# Side-chain requirements of a minibinder against *Actinobaculum suis* flavodoxin

The target, flavodoxin from *Actinobaculum suis*, had the sequence: MDQIRAALVYFSRGGMSMWFTGTAVRQPGNTERLMQLVKDELERGGACATLDTYRILPADPYPEDVDEAKTRNFAEQDDHAMPEIAEPVPSLADYDVIVLGFPVWGDSVPRIISSYLSQASVGESLILPFVTWSLSPLCVNITGTIALVAPDATVGLPMYIRGEDVERERTLEHVHEWLESADLTS

The starting design was a 68-residue minibinder: RSLSQLNFEELKALVRKAYEEDPEKFGKFFTPEQIEEMFADDEAFNDILGEMFNRKPLELAAFLAEHL

In silico complex, binder last:
Amino acid sequence: MDQIRAALVYFSRGGMSMWFTGTAVRQPGNTERLMQLVKDELERGGACATLDTYRILPADPYPEDVDEAKTRNFAEQDDHAMPEIAEPVPSLADYDVIVLGFPVWGDSVPRIISSYLSQASVGESLILPFVTWSLSPLCVNITGTIALVAPDATVGLPMYIRGEDVERERTLEHVHEWLESADLTS
Amino acid sequence: RSLSQLNFEELKALVRKAYEEDPEKFGKFFTPEQIEEMFADDEAFNDILGEMFNRKPLELAAFLAEHL
Repeated sequence: MDQIRAALVYFSRGGMSMWFTGTAVRQPGNTERLMQLVKDELERGGACATLDTYRILPADPYPEDVDEAKTRNFAEQDDHAMPEIAEPVPSLADYDVIVLGFPVWGDSVPRIISSYLSQASVGESLILPFVTWSLSPLCVNITGTIALVAPDATVGLPMYIRGEDVERERTLEHVHEWLESADLTS
Repeated sequence: RSLSQLNFEELKALVRKAYEEDPEKFGKFFTPEQIEEMFADDEAFNDILGEMFNRKPLELAAFLAEHL
């Protein structure tokens, strides 16, 4: 196996989230919790010679209240916004694999993801999305959304985990199987 | 109407409708035992449905969308 250079890139809001039976406050948020499981498995498997972790931080943090966050997301989607990133976006041009984590908000990829990737100089990398979802079946075009801002990349099969399931033992099996299918763990 | 706009009670109704309208295809996702459990108990509904979405999100979403 050649020397795989991997970036683990994620955005996680935190705060109040919706569950089938109600709401819960999660700190850290569900996507960050899932990111840690993905990171641990990538490190355990040893397939990557380099694994650099990057957190996407909006310059204007999203509200902790879920209804306010939804309202802002709807406006950002409608406006095709490119929300500002708090710090300069690193170049991702030299990575073979970008493992990219974010929550799905309704039928959408958060605009902060498009903003970050548009500035990251993504090359011919494999992008492996892992996503959290909360209430409803997914109708989001993850591949198409990423391809608009990273047209030279190949988008692999996303992993979907319901936020309230992140800490279930079965989730570790899902993470392992997903990364194994991409030859990133054993 | 989008699947993402459904609340929990609406989602339960949709899932039951999908079973009633196409039980053969529904059975490709859920065993008879799971079907009995999920329609008898909200906690079982939540667990069984959530796990199937984690495993086959696009396939299950497409199937349910046919029944909106």

The site combined an apolar surface, formed by the target's Phe20, Trp133, Pro137, Leu138, Tyr160 and Ile161, with a charged region containing Arg162, Glu164, Asp165, Arg168 and Arg170. The binder lay against it mainly through helix 4, with further contacts from helices 1 and 5 and the N-terminal loop. All structures and effects described here came from comparing computational predictions, and none was measured. Each step altered the current lead, the best design up to that point.

## 1. L3S

The mutation L3S weakened the modelled interaction. Leu3, in the binder's N-terminal loop, had only grazed the target's Ser136, yet the serine variant could not be placed reliably. So slight a contact did not explain the loss, and the leucine was retained.

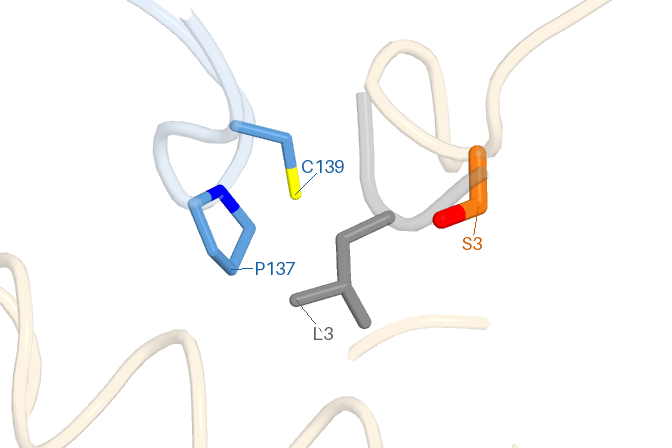
L3S near target Pro137 and Cys139, with the variant laid onto the earlier pose; in all close-ups the old side chain is gray, the new one orange and target residues blue. Each close-up shows one of several predicted models, with close polar atoms joined by dashes; the text follows the consensus of the predictions, so the two can differ.

## 2. S2G and N54Q

Together, S2G and N54Q made the modelled interaction much weaker. The binder's Ser2 had hydrogen-bonded to target Asp107. Asn54, in helix 4, had packed against the target's Ile161 and hydrogen-bonded to Trp133, Asp165 and the backbone of Arg162. The variant had no dependable pose and was discarded. A longer amide may have been unable to reproduce this network, but glycine also removed a hydroxyl, so neither mutation could be blamed alone.

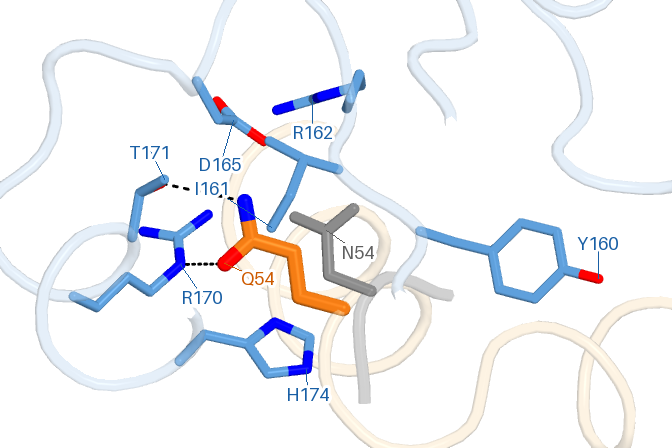
N54Q among target Tyr160, Ile161, Arg162 and Asp165.

## 3. F53R and A61G

A large drop in predicted binding followed F53R and A61G. Phe53 of binder helix 4 had rested on the target's Trp133 and Pro137, while Ala61 of helix 5 lightly brushed Leu138. The variant's position was uncertain, and it was dropped. A charge on an apolar surface and a helix-destabilizing glycine were both plausible causes.

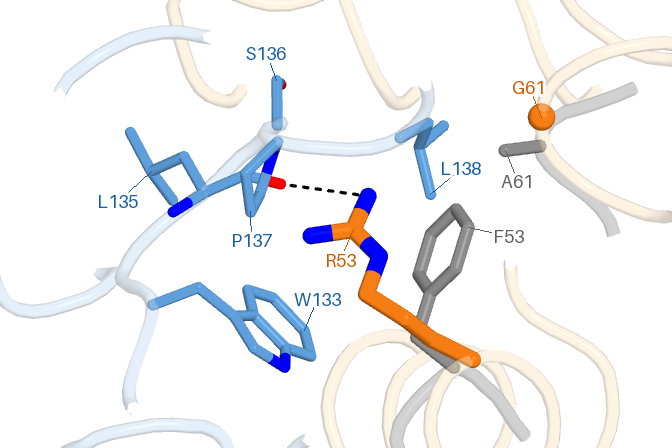
F53R and A61G beside target Trp133, Pro137 and Leu138.

## 4. L58E

L58E left the modelled interaction essentially unchanged. In binder helix 5, glutamate replaced a marginal leucine contact with target Tyr160 by a hydrogen bond to it. Such a bond may gain little when it competes with water, and the mutation was not adopted.

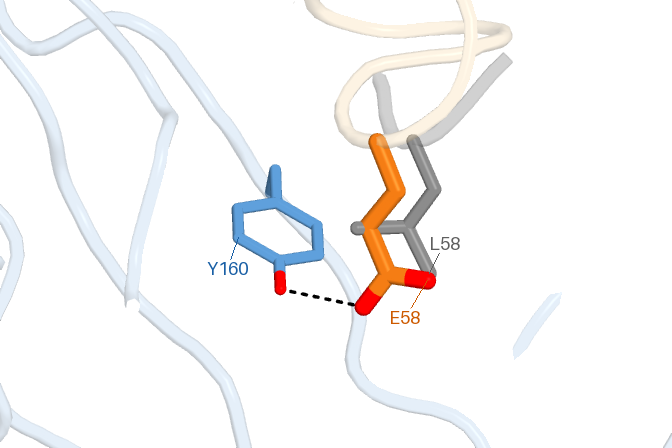
L58E next to target Tyr160.

## 5. P57I

With P57I, the modelled interaction became weaker. The binder's Pro57, at the start of helix 5, had packed against target Tyr160, whereas isoleucine gave no trustworthy arrangement. Proline stayed; its compact ring may have both fitted the aromatic side chain and fixed the local backbone.

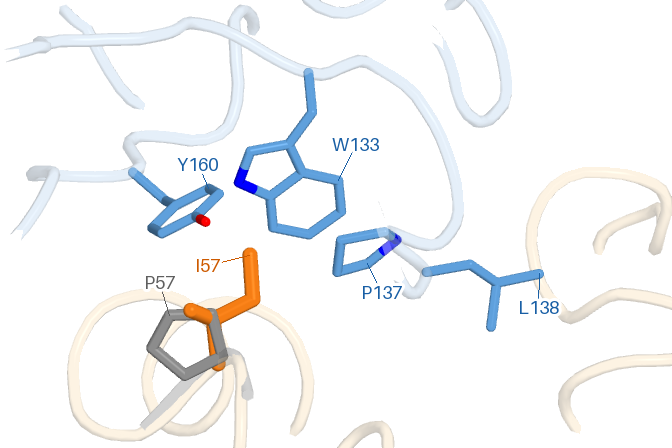
P57I with target Trp133, Pro137, Leu138 and Tyr160.

## 6. E51K

The charge reversal E51K greatly weakened the modelled interaction. Glu51 of binder helix 4 had lain against target Arg170, forming a salt bridge with it and a hydrogen bond to His174. The lysine variant could not be positioned with confidence and was rejected. It had probably exchanged attraction to the arginine for repulsion.

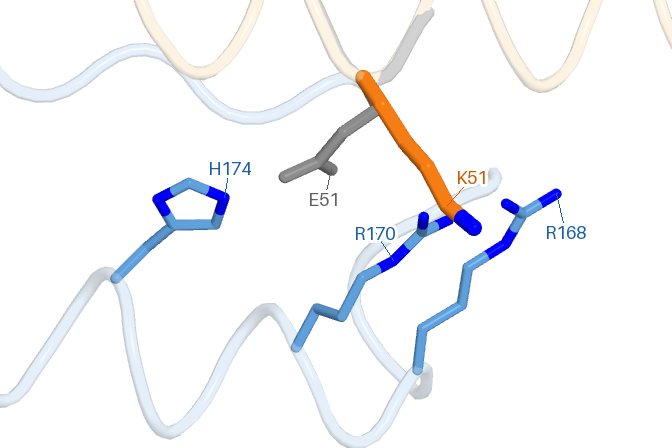
E51K, laid onto the earlier pose, near target Arg168, Arg170 and His174.

## 7. D47E

D47E made no appreciable difference to predicted binding. Asp47 of binder helix 4 had formed salt bridges with the target's Arg168 and Arg170, but the longer glutamate merely skimmed Arg168. The binder's Asn54 also lost its hydrogen bond to Trp133. Meanwhile, binder Leu58 settled against target Tyr160, and Ala61 against Pro137 and Leu138, which may have offset these losses. The current lead kept aspartate.

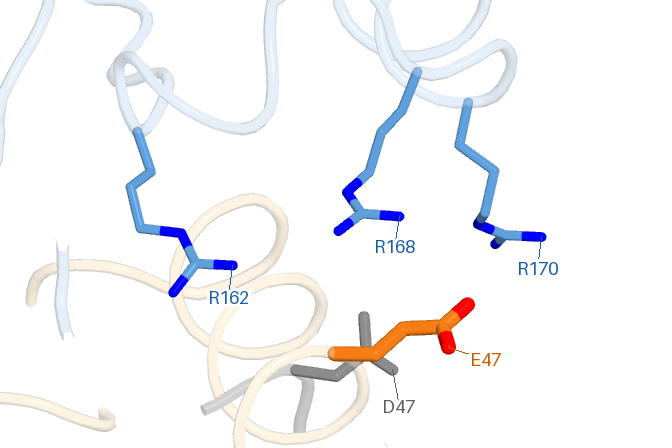
D47E facing target Arg162, Arg168 and Arg170.

## 8. N46Y

After N46Y, the modelled interaction was about as strong as before. Asn46 of binder helix 4 had packed on target Phe20 and hydrogen-bonded to Arg162 and Glu164. Tyrosine lay against all three and kept the bond to Glu164, but bonded to Arg162 only through its own backbone. Elsewhere, binder Arg55 gained a hydrogen bond to target His174, and binder Leu11 lost contact with Phe20. The position evidently accommodated a large ring without benefit, and the mutation was set aside.

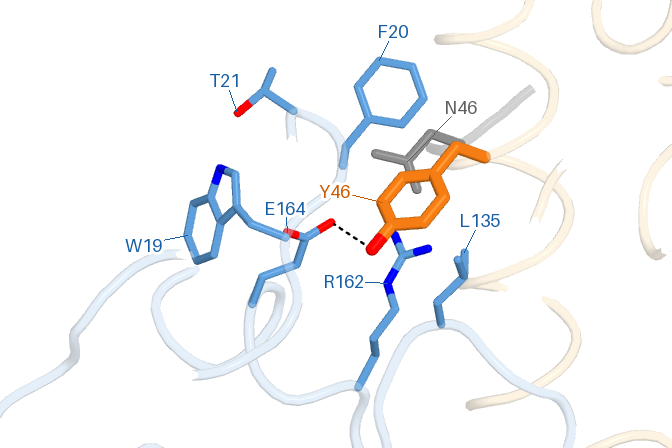
N46Y among target Phe20, Arg162 and Glu164.

## 9. N46S

N46S made the modelled interaction much stronger, and the variant became the current lead. The binder's serine preserved both backbone and side-chain hydrogen bonds to target Arg162 while giving up the contacts with Phe20 and Glu164. Binder Arg55 also stopped packing against target His174. Since contacts were only lost, they did not explain the gain. The short hydroxyl side chain may have held Arg162 in a better geometry.

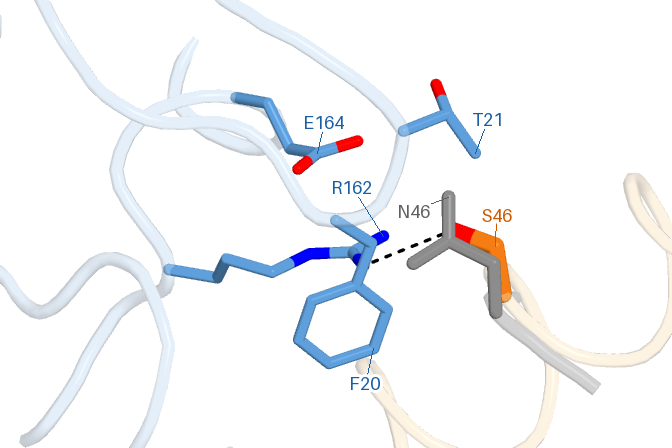
N46S with target Phe20, Arg162 and Glu164.

## 10. L11M

Predicted binding fell sharply with L11M. Leu11 of binder helix 1 had packed against target Phe20, whereas methionine made no persistent contact with the target. Both are hydrophobic, which suggested that the branched, less flexible shape of leucine mattered. Leucine was kept.

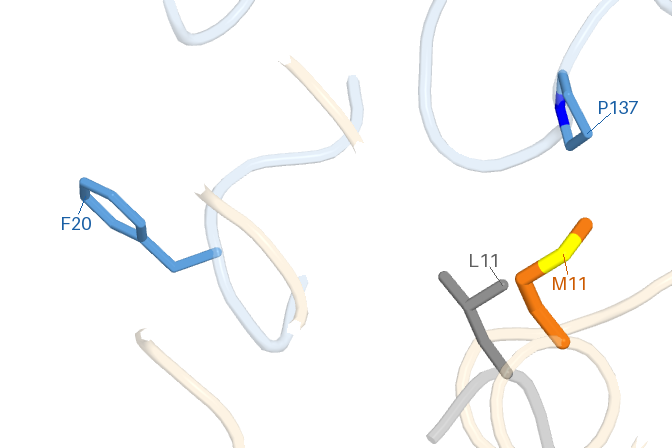
L11M near target Phe20 and Pro137.

## 11. F53L

F53L strengthened the modelled interaction and was carried forward. In the current lead, the binder's Phe53 had touched the target's Phe20, Trp133 and Pro137; leucine retained the latter two. Binder Arg55 regained its packing on target His174, and binder Ala61 came against Pro137. A smaller apolar side chain may have let helices 4 and 5 sit more closely on the target.

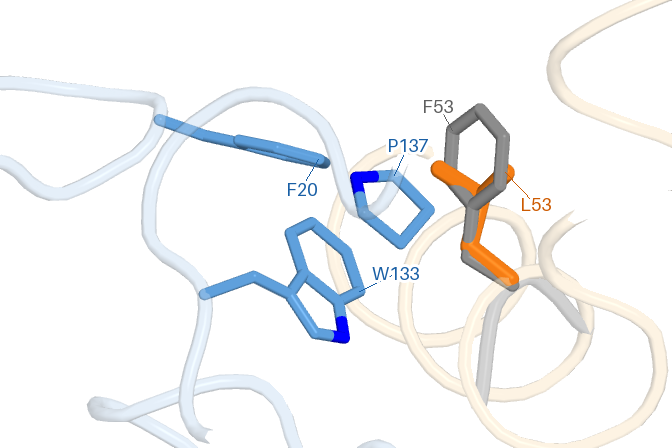
F53L against target Phe20, Trp133 and Pro137.

## 12. S2R and K56F

The pair S2R and K56F produced a stronger modelled interaction, and both entered the current lead. The binder's Ser2 had by then been only loosely in touch with target Asp107, and arginine formed a salt bridge with that carboxylate. Position 56, in the loop between binder helices 4 and 5, made no lasting target contact with either side chain. The salt bridge was the more obvious explanation, although an indirect contribution from Phe56 could not be excluded.

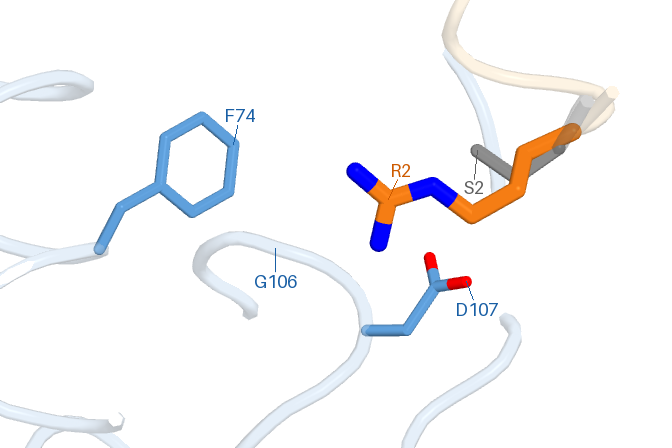
S2R near target Phe74, Gly106 and Asp107.

## 13. A61R

The modelled interaction was far weaker with A61R. The binder's Ala61 now packed on target Pro137 and Leu138, and the arginine variant yielded no reliable pose. A long, charged side chain probably did not fit this close apolar contact, and alanine remained.

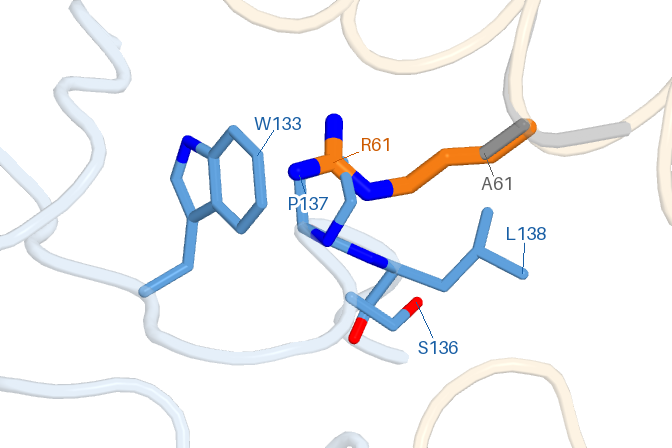
A61R, laid onto the earlier pose, beside target Trp133, Ser136, Pro137 and Leu138.

## 14. E51Q

E51Q weakened the modelled interaction and was not retained. The binder's glutamine still lay against target Arg170, but the salt bridge and the hydrogen bond to His174 were gone. Together with the large loss for lysine in step 6, this suggested that the position needed a negative charge as well as a suitable shape.

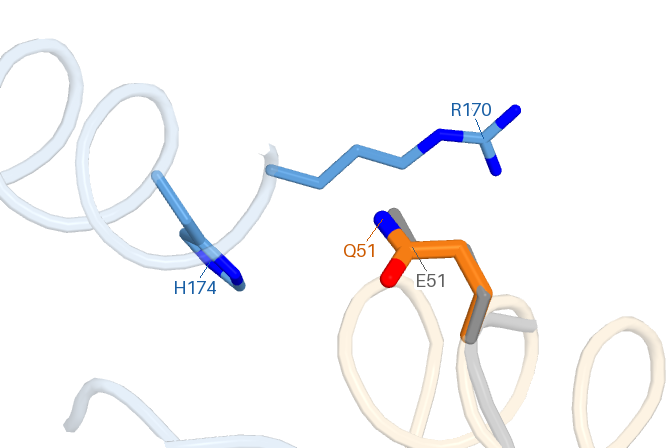
E51Q with target Arg170 and His174.

## 15. L11V and L53Q

Combining L11V and L53Q left the modelled interaction much weaker. The binder adopted a different pose, in which Val11 met target Leu138 instead of Phe20. Gln53 left Trp133, packed on the target's Leu138, Cys139 and Tyr160, and hydrogen-bonded to the backbone of Pro137 and Cys139. These contacts apparently could not replace the original apolar packing, though the two mutations were not separated. Both leucines stayed.

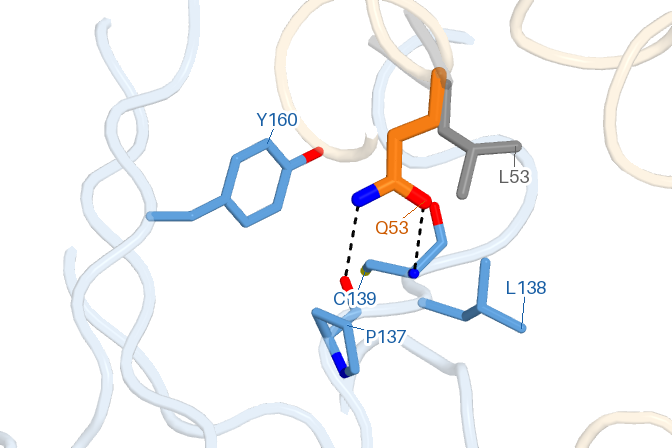
L53Q with target Pro137, Leu138, Cys139 and Tyr160, the old binder laid onto the new pose.

## 16. S46D

S46D caused a large loss of predicted binding strength and was rejected. The binder's aspartate replaced the serine's hydrogen bonds to target Arg162 with a salt bridge, and binder Asp47 gained one to Arg170. However, the new carboxylate also lay close to the target's Glu164. Repulsion there probably outweighed the gains, a penalty that neutral asparagine, tyrosine and serine had all avoided.

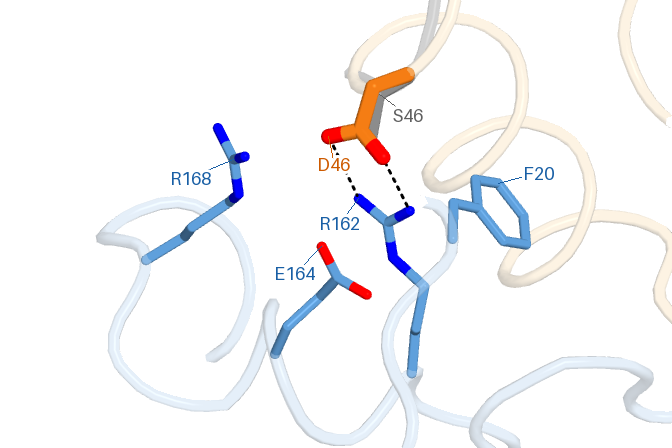
S46D among target Phe20, Arg162, Glu164 and Arg168.

## The final design and the requirements of the site

The best design overall came from step 12 and carried S2R, N46S, F53L and K56F. Its interface was predicted with confidence, and its modelled interaction was much stronger than that of the starting design.

Its sequence was: RRLSQLNFEELKALVRKAYEEDPEKFGKFFTPEQIEEMFADDEAFSDILGEMLNRFPLELAAFLAEHL

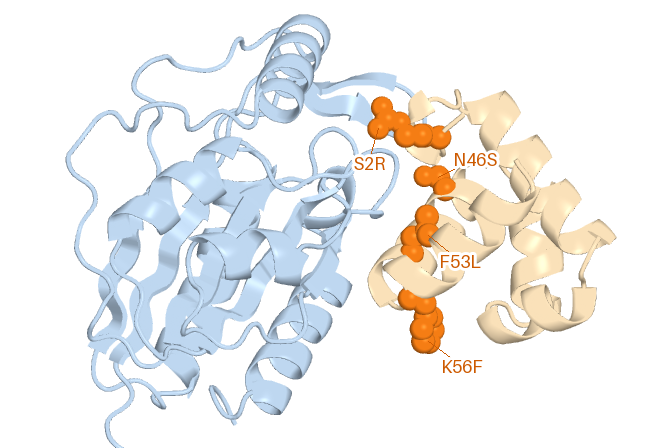
The final complex, with the target in pale blue, the binder in pale orange and side chains that differ from the start as orange spheres.

On the apolar surface, the predictions favored closely fitting hydrophobic side chains. The binder's Phe8, Leu11 and Leu49 packed on target Phe20, although only position 11 was varied. Leucine was preferred to phenylalanine at binder position 53, against Trp133 and Pro137. Compact Pro57 and Ala61 suited the surface formed by the target's Pro137, Leu138 and Tyr160.

In the charged region, the predictions favored neutral serine at binder position 46, bonded to target Arg162, and glutamate at 51, paired with Arg170 and His174. Binder Asn54 linked the target's Trp133, Asp165 and Arg162 backbone, and Arg2 paired with Asp107, but neither was tested alone. Binder positions 47 and 58 each tolerated glutamate without benefit.

The changes to avoid, according to the predictions, were a negative charge at binder position 46, loss of the negative charge at 51, arginine at 61, isoleucine at 57, methionine at 11 and serine at 3. Polar residues at 53 were also suspect, though seen only in double mutants. Added contacts alone did not predict stronger binding; the fit of each side chain and the charges around it appeared to matter more.